Researcher: The target is probable N-acetyltransferase 14 from Chitinophagaceae: MELKTITTNTPEYEAMIALRTKVLLDPIGIPRSYINPEKERSDVLIGAYEEDNLIGCCILTAVDENTLQLRQMAVDTVLQQKGIGAAILAFAENIAKERGYKMLMMHARDAVIGFYQKCGYQICGEQFFEVGIGHHKMQKQLS

The starting antibody Fv, numbered sequentially along each chain, is: VH: QVQLQESGPGLVAPSQSLSITCTVSGFSLTIYGVNWVRQPPGKGLEWLGMIRRKGKTYYNSALKSRLSISKDNSKSQVFLKMNSLHTDDTARYYCARSYRRAFAYWGQGTTVTVSS VL: DIVLTQSPASLSASVGETVTITCRASGNIYMYLAWYQQKQGKSPQLLVYYARWLADGVPSRFSGSGSGTQYSLKINSLQPDDFGSYYCQHLELPYTFGGGTKLEIK

Structure prediction before any mutation:
Amino acid sequence: MELKTITTNTPEYEAMIALRTKVLLDPIGIPRSYINPEKERSDVLIGAYEEDNLIGCCILTAVDENTLQLRQMAVDTVLQQKGIGAAILAFAENIAKERGYKMLMMHARDAVIGFYQKCGYQICGEQFFEVGIGHHKMQKQLS
Amino acid sequence: QVQLQESGPGLVAPSQSLSITCTVSGFSLTIYGVNWVRQPPGKGLEWLGMIRRKGKTYYNSALKSRLSISKDNSKSQVFLKMNSLHTDDTARYYCARSYRRAFAYWGQGTTVTVSS
Amino acid sequence: DIVLTQSPASLSASVGETVTITCRASGNIYMYLAWYQQKQGKSPQLLVYYARWLADGVPSRFSGSGSGTQYSLKINSLQPDDFGSYYCQHLELPYTFGGGTKLEIK
């Protein structure tokens, strides 16, 4: 498995949109047009690859000078490969540390809170709803 | 350069088994998987199956009971075996490697005729 | 399994014309679609990957488009070298090909 950053307006970004649409948007009835490439141009776009195929991704967006938000975590489970999400998260944490950020946070869907807890994240707020789905804010202090 | 080359028996009798070898160069079977595709005379392309770098196999659902794909990484070879041949299995057989979710590299193909 | 329906099955056109070939999927294929050209007696050659991105060395008069279940390959200013068969392919397991389109030059 290889992890690397992706640039908008590339074939790699097209694959990332396809994976996000399939895993995140389509199951909740949100069209791919919800994704705005212009807004994502300044984000850190991360892909995980196997045999030159994208198998997982996420986005890091600056909240402020100390905090990055991890968004759009999507993992392709069709290939029956485990640990993809944890590997992406570790890579994202390393990028955040290298760039001087002290905190990584996300708005986790309630169904996946356990995954982030196993990776050292803690719930830090009350439940809220985005697109009709229950979420909690979670965060981890980076050394 | 990435290259794939198929070799097979040419002529095979019905009810027998087909064995085709794909020899690859320019890439490692420990890093990339290989796909098998066939094309009956005058007909379209049909995906048969694939083997991934770690050895996991996937097959065309209609043919799965008759197909076996294996490989020898050290010899840079991928093997297709098809049992219980019918005359409808007469085709040109290709191996191919993916790049960016497309078959970017193809062998030249080998023709197999199933006839008495 | 996804079924791909190509149309037309065959097509005749003159040099200099613009032609469009379509590929309709039985379900959403999320841009996991490739286009291939196959000349008589030869192996298929990749033209387009991820529905709209040209493979290396493919002339810019070729273009792919579409999303969801409907995809197209367009050939502007048809050249003599463009005649042959064209196939779309869905690239999520199990992989499937369209039935093909035979393009003949008038």
């Amino acid at each position: 498995m290889e992890l690397k950053t992706i640039t908008t307006n590339t074939p790699e970004y097209e694959a990332m949109i396809a994976l996000r649409t399939k895993v995140l948007l389509d199951p909740i009835g949100i069209p791919r047009s919800y994704i705005n490439p212009e807004k994502e141009r300044s984000d850190v776009l991360i892909g995980a690859y196997e045999e030159d195929n994208l198998i997982g991704c996420c986005i890091l967006t600056a909240v402020d000078e100390n905090t990055l938000q991890l968004r759009q975590m999507a993992v392709d489970t069709v290939l029956q490969q485990k640990g993809i999400g944890a590997a992406i998260l570790a890579f994202a944490e390393n990028i955040a540390k290298e760039r001087g950020y002290k905190m990584l946070m996300m708005h986790a869907r309630d169904a996946v809170i356990g995954f982030y807890q196993k990776c050292g994240y803690q719930i830090c707020g009350e439940q809220f709803f985005e697109v009709g789905i229950g979420h909690h804010k979670m965060q981890k202090q980076l050394s | 350069q990435v290259q794939l080359q198929e070799s097979g028996p040419g002529l095979v009798a019905p009810s027998q088994s087909l064995s085709i070898t794909c020899t690859v160069s320019g890439f490692s079977l420990t890093i990339y998987g290989v796909n098998w595709v066939r094309q009956p005379p005058g007909k379209g392309l049909e995906w048969l199956g694939m083997i991934r770098r770690k050895g996991k196999t996937y097959y065309n659902s209609a043919l799965k009971s008759r197909l076996s794909i294996s490989k020898d990484n050290s010899k840079s070879q991928v093997f297709l075996k098809m049992n219980s041949l019918h005359t409808d299995d007469t085709a040109r057989y290709y191996c191919a490697r993916s790049y960016r979710r497309a078959f970017a590299y193809w062998g030249q193909g080998t023709t197999v005729t199933v006839s008495s | 399994d996804i079924v791909l329906t190509q149309s037309p099955a065959s097509l005749s056109a003159s040099v200099g014309e613009t032609v469009t070939i379509t590929c309709r999927a039985s379900g959403n294929i999320y841009m996991y679609l490739a286009w291939y050209q196959q000349k008589q007696g030869k192996s298929p050659q990749l033209l387009v990957y991820y529905a709209r991105w040209l493979a290396d060395g493919v002339p810019s008069r070729f273009s792919g488009s579409g999303s969801g279940t409907q995809y197209s390959l367009k050939i502007n200013s048809l050249q003599p070298d463009d005649f042959g068969s064209y196939y779309c392919q869905h690239l999520e397991l199990p992989y499937t090909f369209g039935g093909g389109t035979k393009l003949e030059i008038k």

Modeller: All structures and binding effects here come from a prediction model, not from laboratory measurement.

Researcher: The first round is heavy R53S. The arginine lies against target Glu50 and Glu51, forming a salt bridge to Glu50 and a backbone hydrogen bond to Glu51. What does serine do?

Modeller: The modelled interface improves, and this becomes the reference, the design that edits build on and are compared with. Serine keeps the backbone bond and adds a hydrogen bond to Glu51, while heavy Arg52 takes over the Glu50 bridge. One arginine may be enough here.

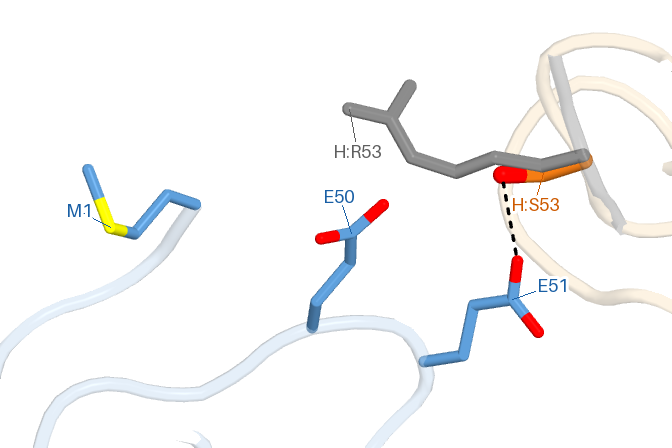
Heavy R53S beside target Glu50 and Glu51, with the old side chain gray, the new one orange and target residues blue. These views use one predicted model apiece and draw its polar contacts as dashes; only those that persist from model to model count as bonds in the text.

Researcher: What about heavy R100I/R101F? Arg100 contacts target Pro11 and pairs with Glu12. Arg101 pairs with target Asp76 and hydrogen-bonds to Asn53 and the Leu54 backbone.

Modeller: Predicted affinity falls sharply, so the reference stays. The model cannot place this antibody reliably, leaving its contacts unknown. Hydrophobic side chains presumably cannot replace those charge pairs, though neither edit can be blamed alone.

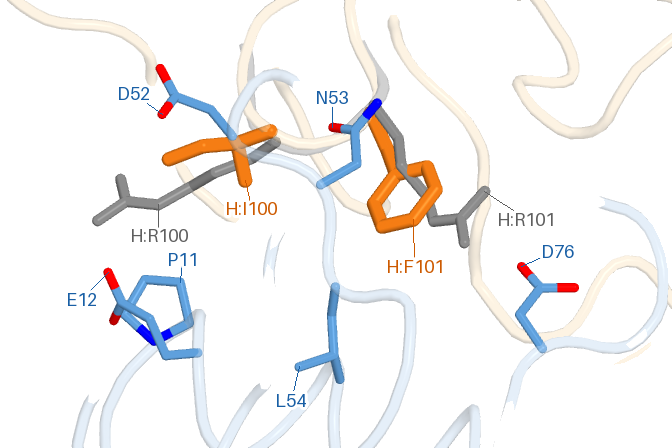
Heavy R100I/R101F with target Pro11, Glu12, Asn53, Leu54 and Asp76.

Researcher: Next is heavy I31K/R100Q with light M31R. Heavy Ile31 grazes target Glu51, heavy Arg100 holds target Pro11 and Glu12, and light Met31 brushes target Glu14 and Arg32.

Modeller: The set is predicted to boost binding and becomes the reference. Heavy Gln100 hydrogen-bonds to target Glu12, while heavy Lys31 remains peripheral. Light Arg31 forms a salt bridge with target Glu14, though it also rests against the similarly charged target Arg32. The bridge may outweigh that repulsion, but the edits share the credit.

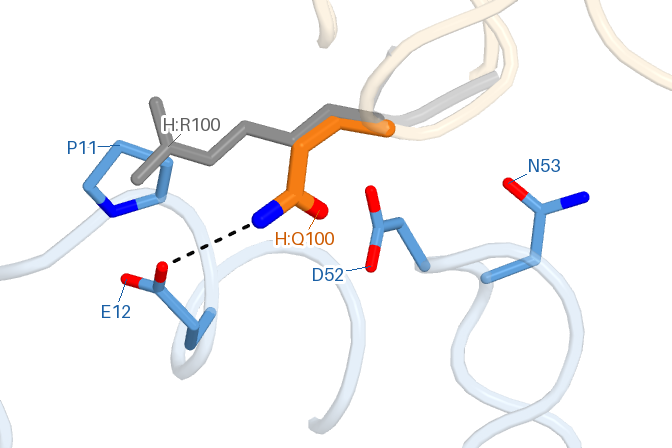
Heavy R100Q near target Pro11 and Glu12.

Researcher: How does heavy Y32F/R97Q with light Y30S fare? Heavy Tyr32 contacts target Glu51 and hydrogen-bonds to Asp52, which also pairs with heavy Arg97. Light Tyr30 lies along target Thr21, Lys22 and Asp26, hydrogen-bonding to the aspartate.

Modeller: It is far less likely to bind, by the model, and is dropped. No dependable arrangement emerges. Removing polar partners of target Asp52 while shrinking light Tyr30 plausibly weakens two patches at once.

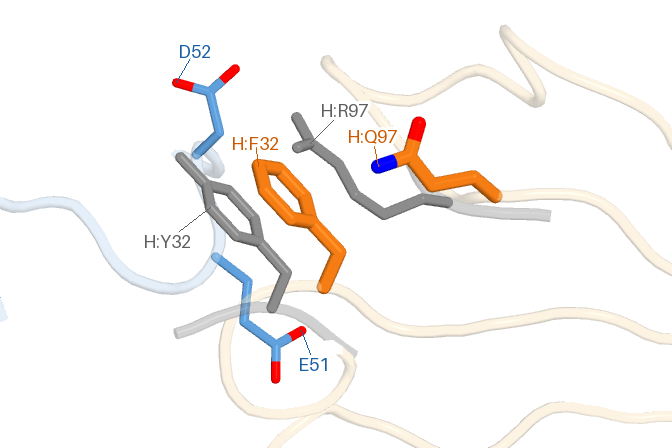
Heavy Y32F/R97Q beside target Glu51 and Asp52.

Researcher: And heavy S53M/K54Y with light Y30H? Heavy Ser53 bonds to target Glu51, heavy Lys54 skims target Glu50 and Gln81, and light Tyr30 covers target Thr21, Lys22 and Asp26.

Modeller: The modelled interface deteriorates, so the reference holds. Heavy Met53 touches target Glu50 and Glu51 without hydrogen bonds, and heavy Tyr54 stays marginal. Light His30 keeps target Thr21 and the Asp26 bond but loses Lys22. Heavy Gln100 also loses its bond to target Glu12. These losses probably add up.

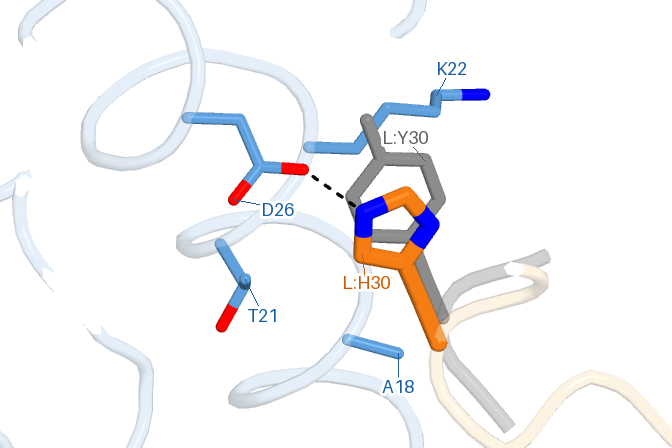
Light Y30H with target Thr21, Lys22 and Asp26.

Researcher: Take light Y32W/L93G. Tyr32 sits against target Ala18, while light Leu93 has no lasting contact.

Modeller: The pair is predicted to be very damaging and is discarded. Light Trp32 meets target Ala15 instead, and light Gly93 makes no steady contact. Across the interface, heavy Tyr32 lets go of target Glu51 and Asp52. The larger ring may shift the antibody, or glycine may loosen its loop.

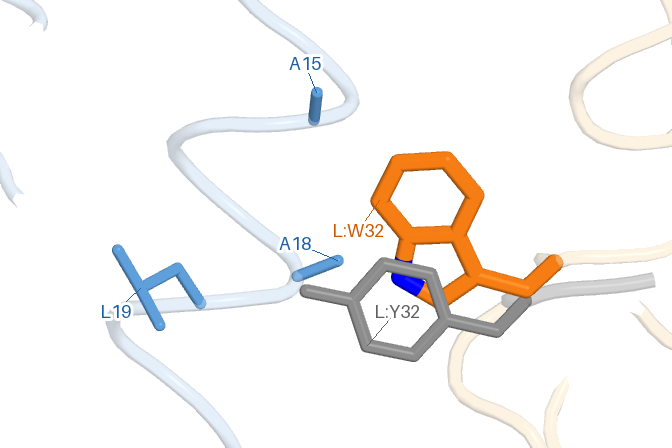
Light Y32W near target Ala15, Ala18 and Leu19.

Researcher: What of heavy G33N with light R31Y/W53T? The heavy Gly33 backbone bonds to target Glu51. Light Arg31 pairs with target Glu14 and touches Arg32, and light Trp53 spans target Asn9, Thr10, Pro11 and Glu14.

Modeller: Predicted affinity falls steeply, and nothing is kept. Heavy Asn33 lacks the backbone bond, light Tyr31 retains only target Arg32, and light Thr53 reaches only target Pro11. The combined loss of polar bonds and a broad aromatic surface is the likely cause.

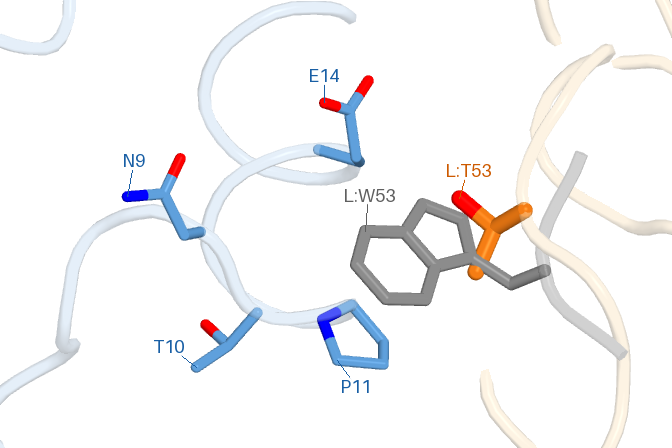
Light W53T with target Asn9, Thr10, Pro11 and Glu14.

Researcher: Now heavy Y99H with light Y32L. Heavy Tyr99 only brushes target Glu12 and Asp52, and light Tyr32 rests on target Ala18.

Modeller: Predicted affinity rises, making this the reference. Heavy His99 hydrogen-bonds to target Asp52. Light Leu32 keeps target Ala18, which light Tyr30 now reaches too, although light Trp53 loses target Glu14. The new bond, a better fit against the helix, or both could explain the gain.

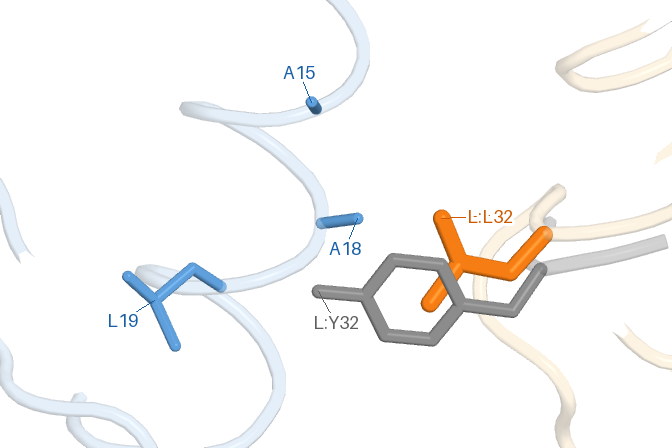
Light Y32L near target Ala15, Ala18 and Leu19.

Researcher: What does light Y30S do alone? The tyrosine now covers target Ala18, Thr21, Lys22 and Asp26, still bonding to Asp26.

Modeller: It is predicted to diminish binding, so tyrosine stays. Serine keeps target Ala18 and hydrogen-bonds to target Arg32, but gives up the rest. That bond apparently cannot replace a ring lying along the helix.

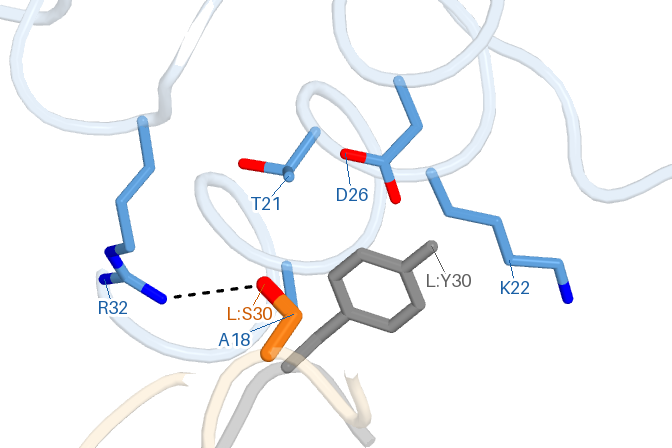
Light Y30S with target Ala18, Thr21, Lys22, Asp26 and Arg32.

Researcher: Consider heavy S53Y with light Y30F/Y50S. Heavy Ser53 bonds to target Glu51, light Tyr30 bonds to target Asp26, and light Tyr50 contacts target Pro11, Glu14 and Ala15.

Modeller: The modelled interface deteriorates badly, leaving the reference in place. Heavy Tyr53 bonds to target Glu50 and keeps the backbone bond to Glu51. Light Phe30 preserves the packing without the hydrogen bond, light Ser50 disengages, and light Leu32 loses target Ala18. The light-chain losses seem the likelier cause, but are not isolated.

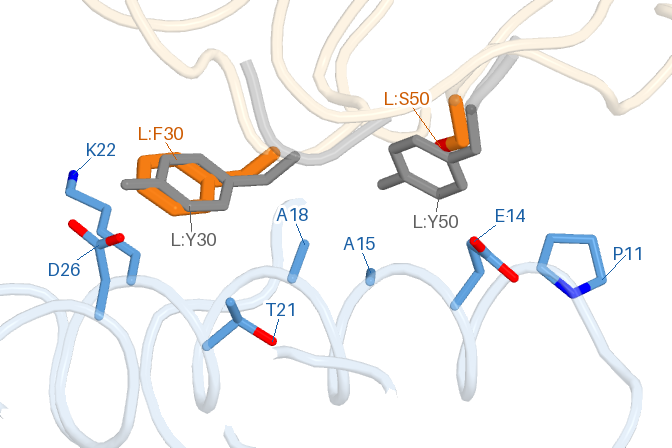
Light Y30F/Y50S with target Pro11, Glu14, Ala15, Ala18, Thr21, Lys22 and Asp26.

Researcher: And heavy S53I with light R52K? The serine has its bonds to target Glu51, while light Arg52 hardly reaches target Asn9 and Glu14.

Modeller: This is predicted to be tolerated, with no clear gain, so it is not adopted. Heavy Ile53 keeps the backbone bond and lies against target Glu50 and Glu51, perhaps offsetting the missing hydroxyl. Light Lys52 remains at the margin.

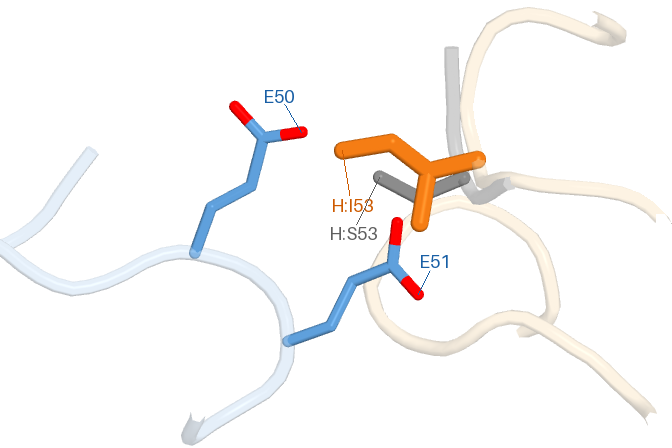
Heavy S53I beside target Glu50 and Glu51.

Researcher: How about heavy G33A, where the glycine backbone bonds to target Glu51?

Modeller: Predicted affinity is essentially unchanged, and glycine stays. Alanine only grazes Glu51, and heavy Tyr32 loses its bond to target Asp52. The contacts do not explain why this costs so little.

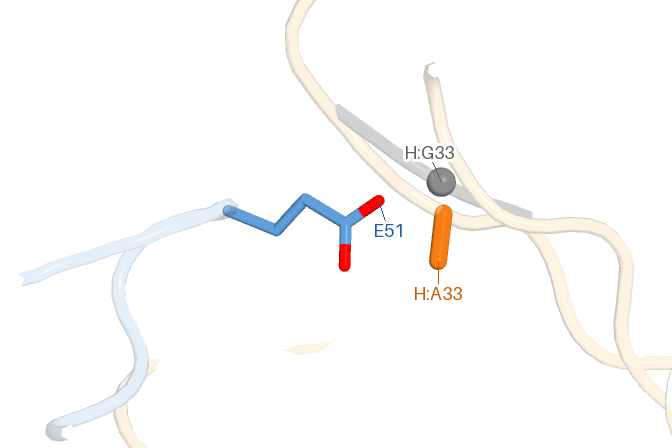
Heavy G33A beside target Glu51.

Researcher: Heavy Q100V replaces a glutamine that touches and hydrogen-bonds to target Glu12. What follows?

Modeller: The design is less likely to bind, by the model, and is set aside. Valine merely skims target Asp52 and Asn53, and heavy Arg97 loses its bridge to Asp52. This position seems to need a polar partner for Glu12.

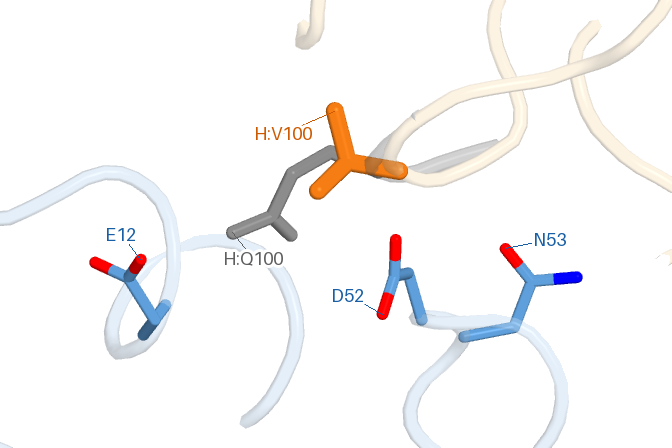
Heavy Q100V near target Glu12, Asp52 and Asn53.

Researcher: Heavy Q100R with light L32Y restores two starting residues. The glutamine bonds to target Glu12, and the leucine touches target Ala18.

Modeller: Together they are predicted to diminish binding greatly, so the reference stands. Heavy Arg100 regains target Pro11 and the Glu12 bridge, and light Tyr32 keeps target Ala18. However, heavy Arg101 stops packing against target Asn53, and light Tyr30 leaves Ala18. The bulkier residues may displace their neighbours, though such modest changes hardly explain the size of the drop.

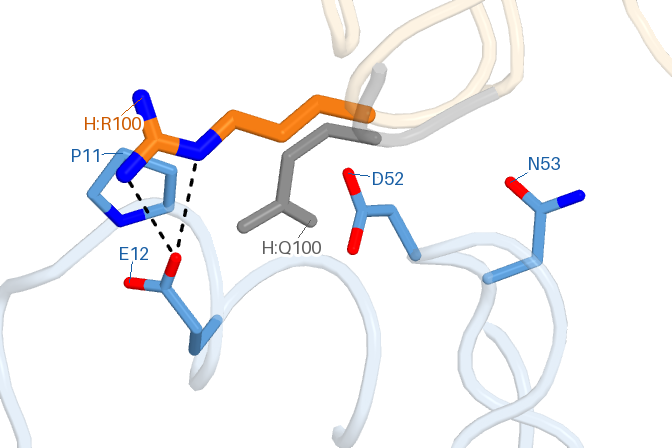
Heavy Q100R near target Pro11 and Glu12.

Researcher: What about heavy Y58Q with light N28S? The old residues just brush target Leu79 and Asp26, respectively.

Modeller: Predicted affinity holds about level, and the reference is retained. Neither new residue makes steady contact, which suggests both positions are peripheral. Heavy Arg52 loses target Glu51 and Leu79 at no evident cost.

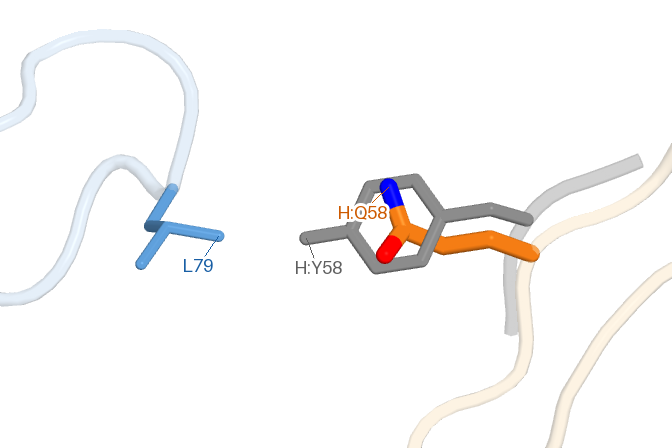
Heavy Y58Q near target Leu79.

Researcher: Which design is best overall?

Modeller: The reference from round eight, carrying heavy I31K/R53S/Y99H/R100Q and light M31R/Y32L. Its predicted affinity is far above that of the start, and the model is confident of its interface.

Its sequence is: VH: QVQLQESGPGLVAPSQSLSITCTVSGFSLTKYGVNWVRQPPGKGLEWLGMIRSKGKTYYNSALKSRLSISKDNSKSQVFLKMNSLHTDDTARYYCARSHQRAFAYWGQGTTVTVSS VL: DIVLTQSPASLSASVGETVTITCRASGNIYRLLAWYQQKQGKSPQLLVYYARWLADGVPSRFSGSGSGTQYSLKINSLQPDDFGSYYCQHLELPYTFGGGTKLEIK

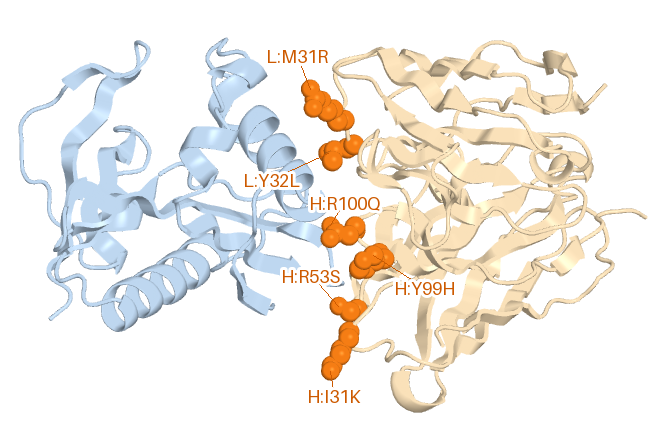
The final complex, with the target pale blue, the binder pale orange and side chains that differ from the start as orange spheres.

Researcher: So what does this target want from a binder?

Modeller: On the heavy chain, the predictions favor positive charges and hydrogen-bond donors facing the target's acids. Heavy Arg52, Ser53 and Lys54 meet target Glu50 and Glu51, while heavy Tyr32, Arg97 and His99 converge on target Asp52. Heavy Gln100 serves target Glu12, and heavy Arg101 reaches target Asn53, Leu54 and Asp76.

On the light chain, they favor aromatic surfaces. Light Tyr30 lies along the target helix and bonds to Asp26, and light Tyr49, Tyr50 and Trp53 surround target Pro11. Alongside these, the best design places light Leu32 on target Ala18 and pairs light Arg31 and Glu92 with target Glu14 and Lys22.

The predictions disfavor serine at light 30 and valine at heavy 100, each seen alone. Combined edits also argue, less directly, against hydrophobic residues at heavy 100 and 101, stripping the partners of target Asp52, shrinking light Tyr50 or Trp53, and large rings at light 32. An acidic target does not call for arginine everywhere: the best predicted design has smaller, neutral hydrogen-bonding residues at heavy 53 and 100.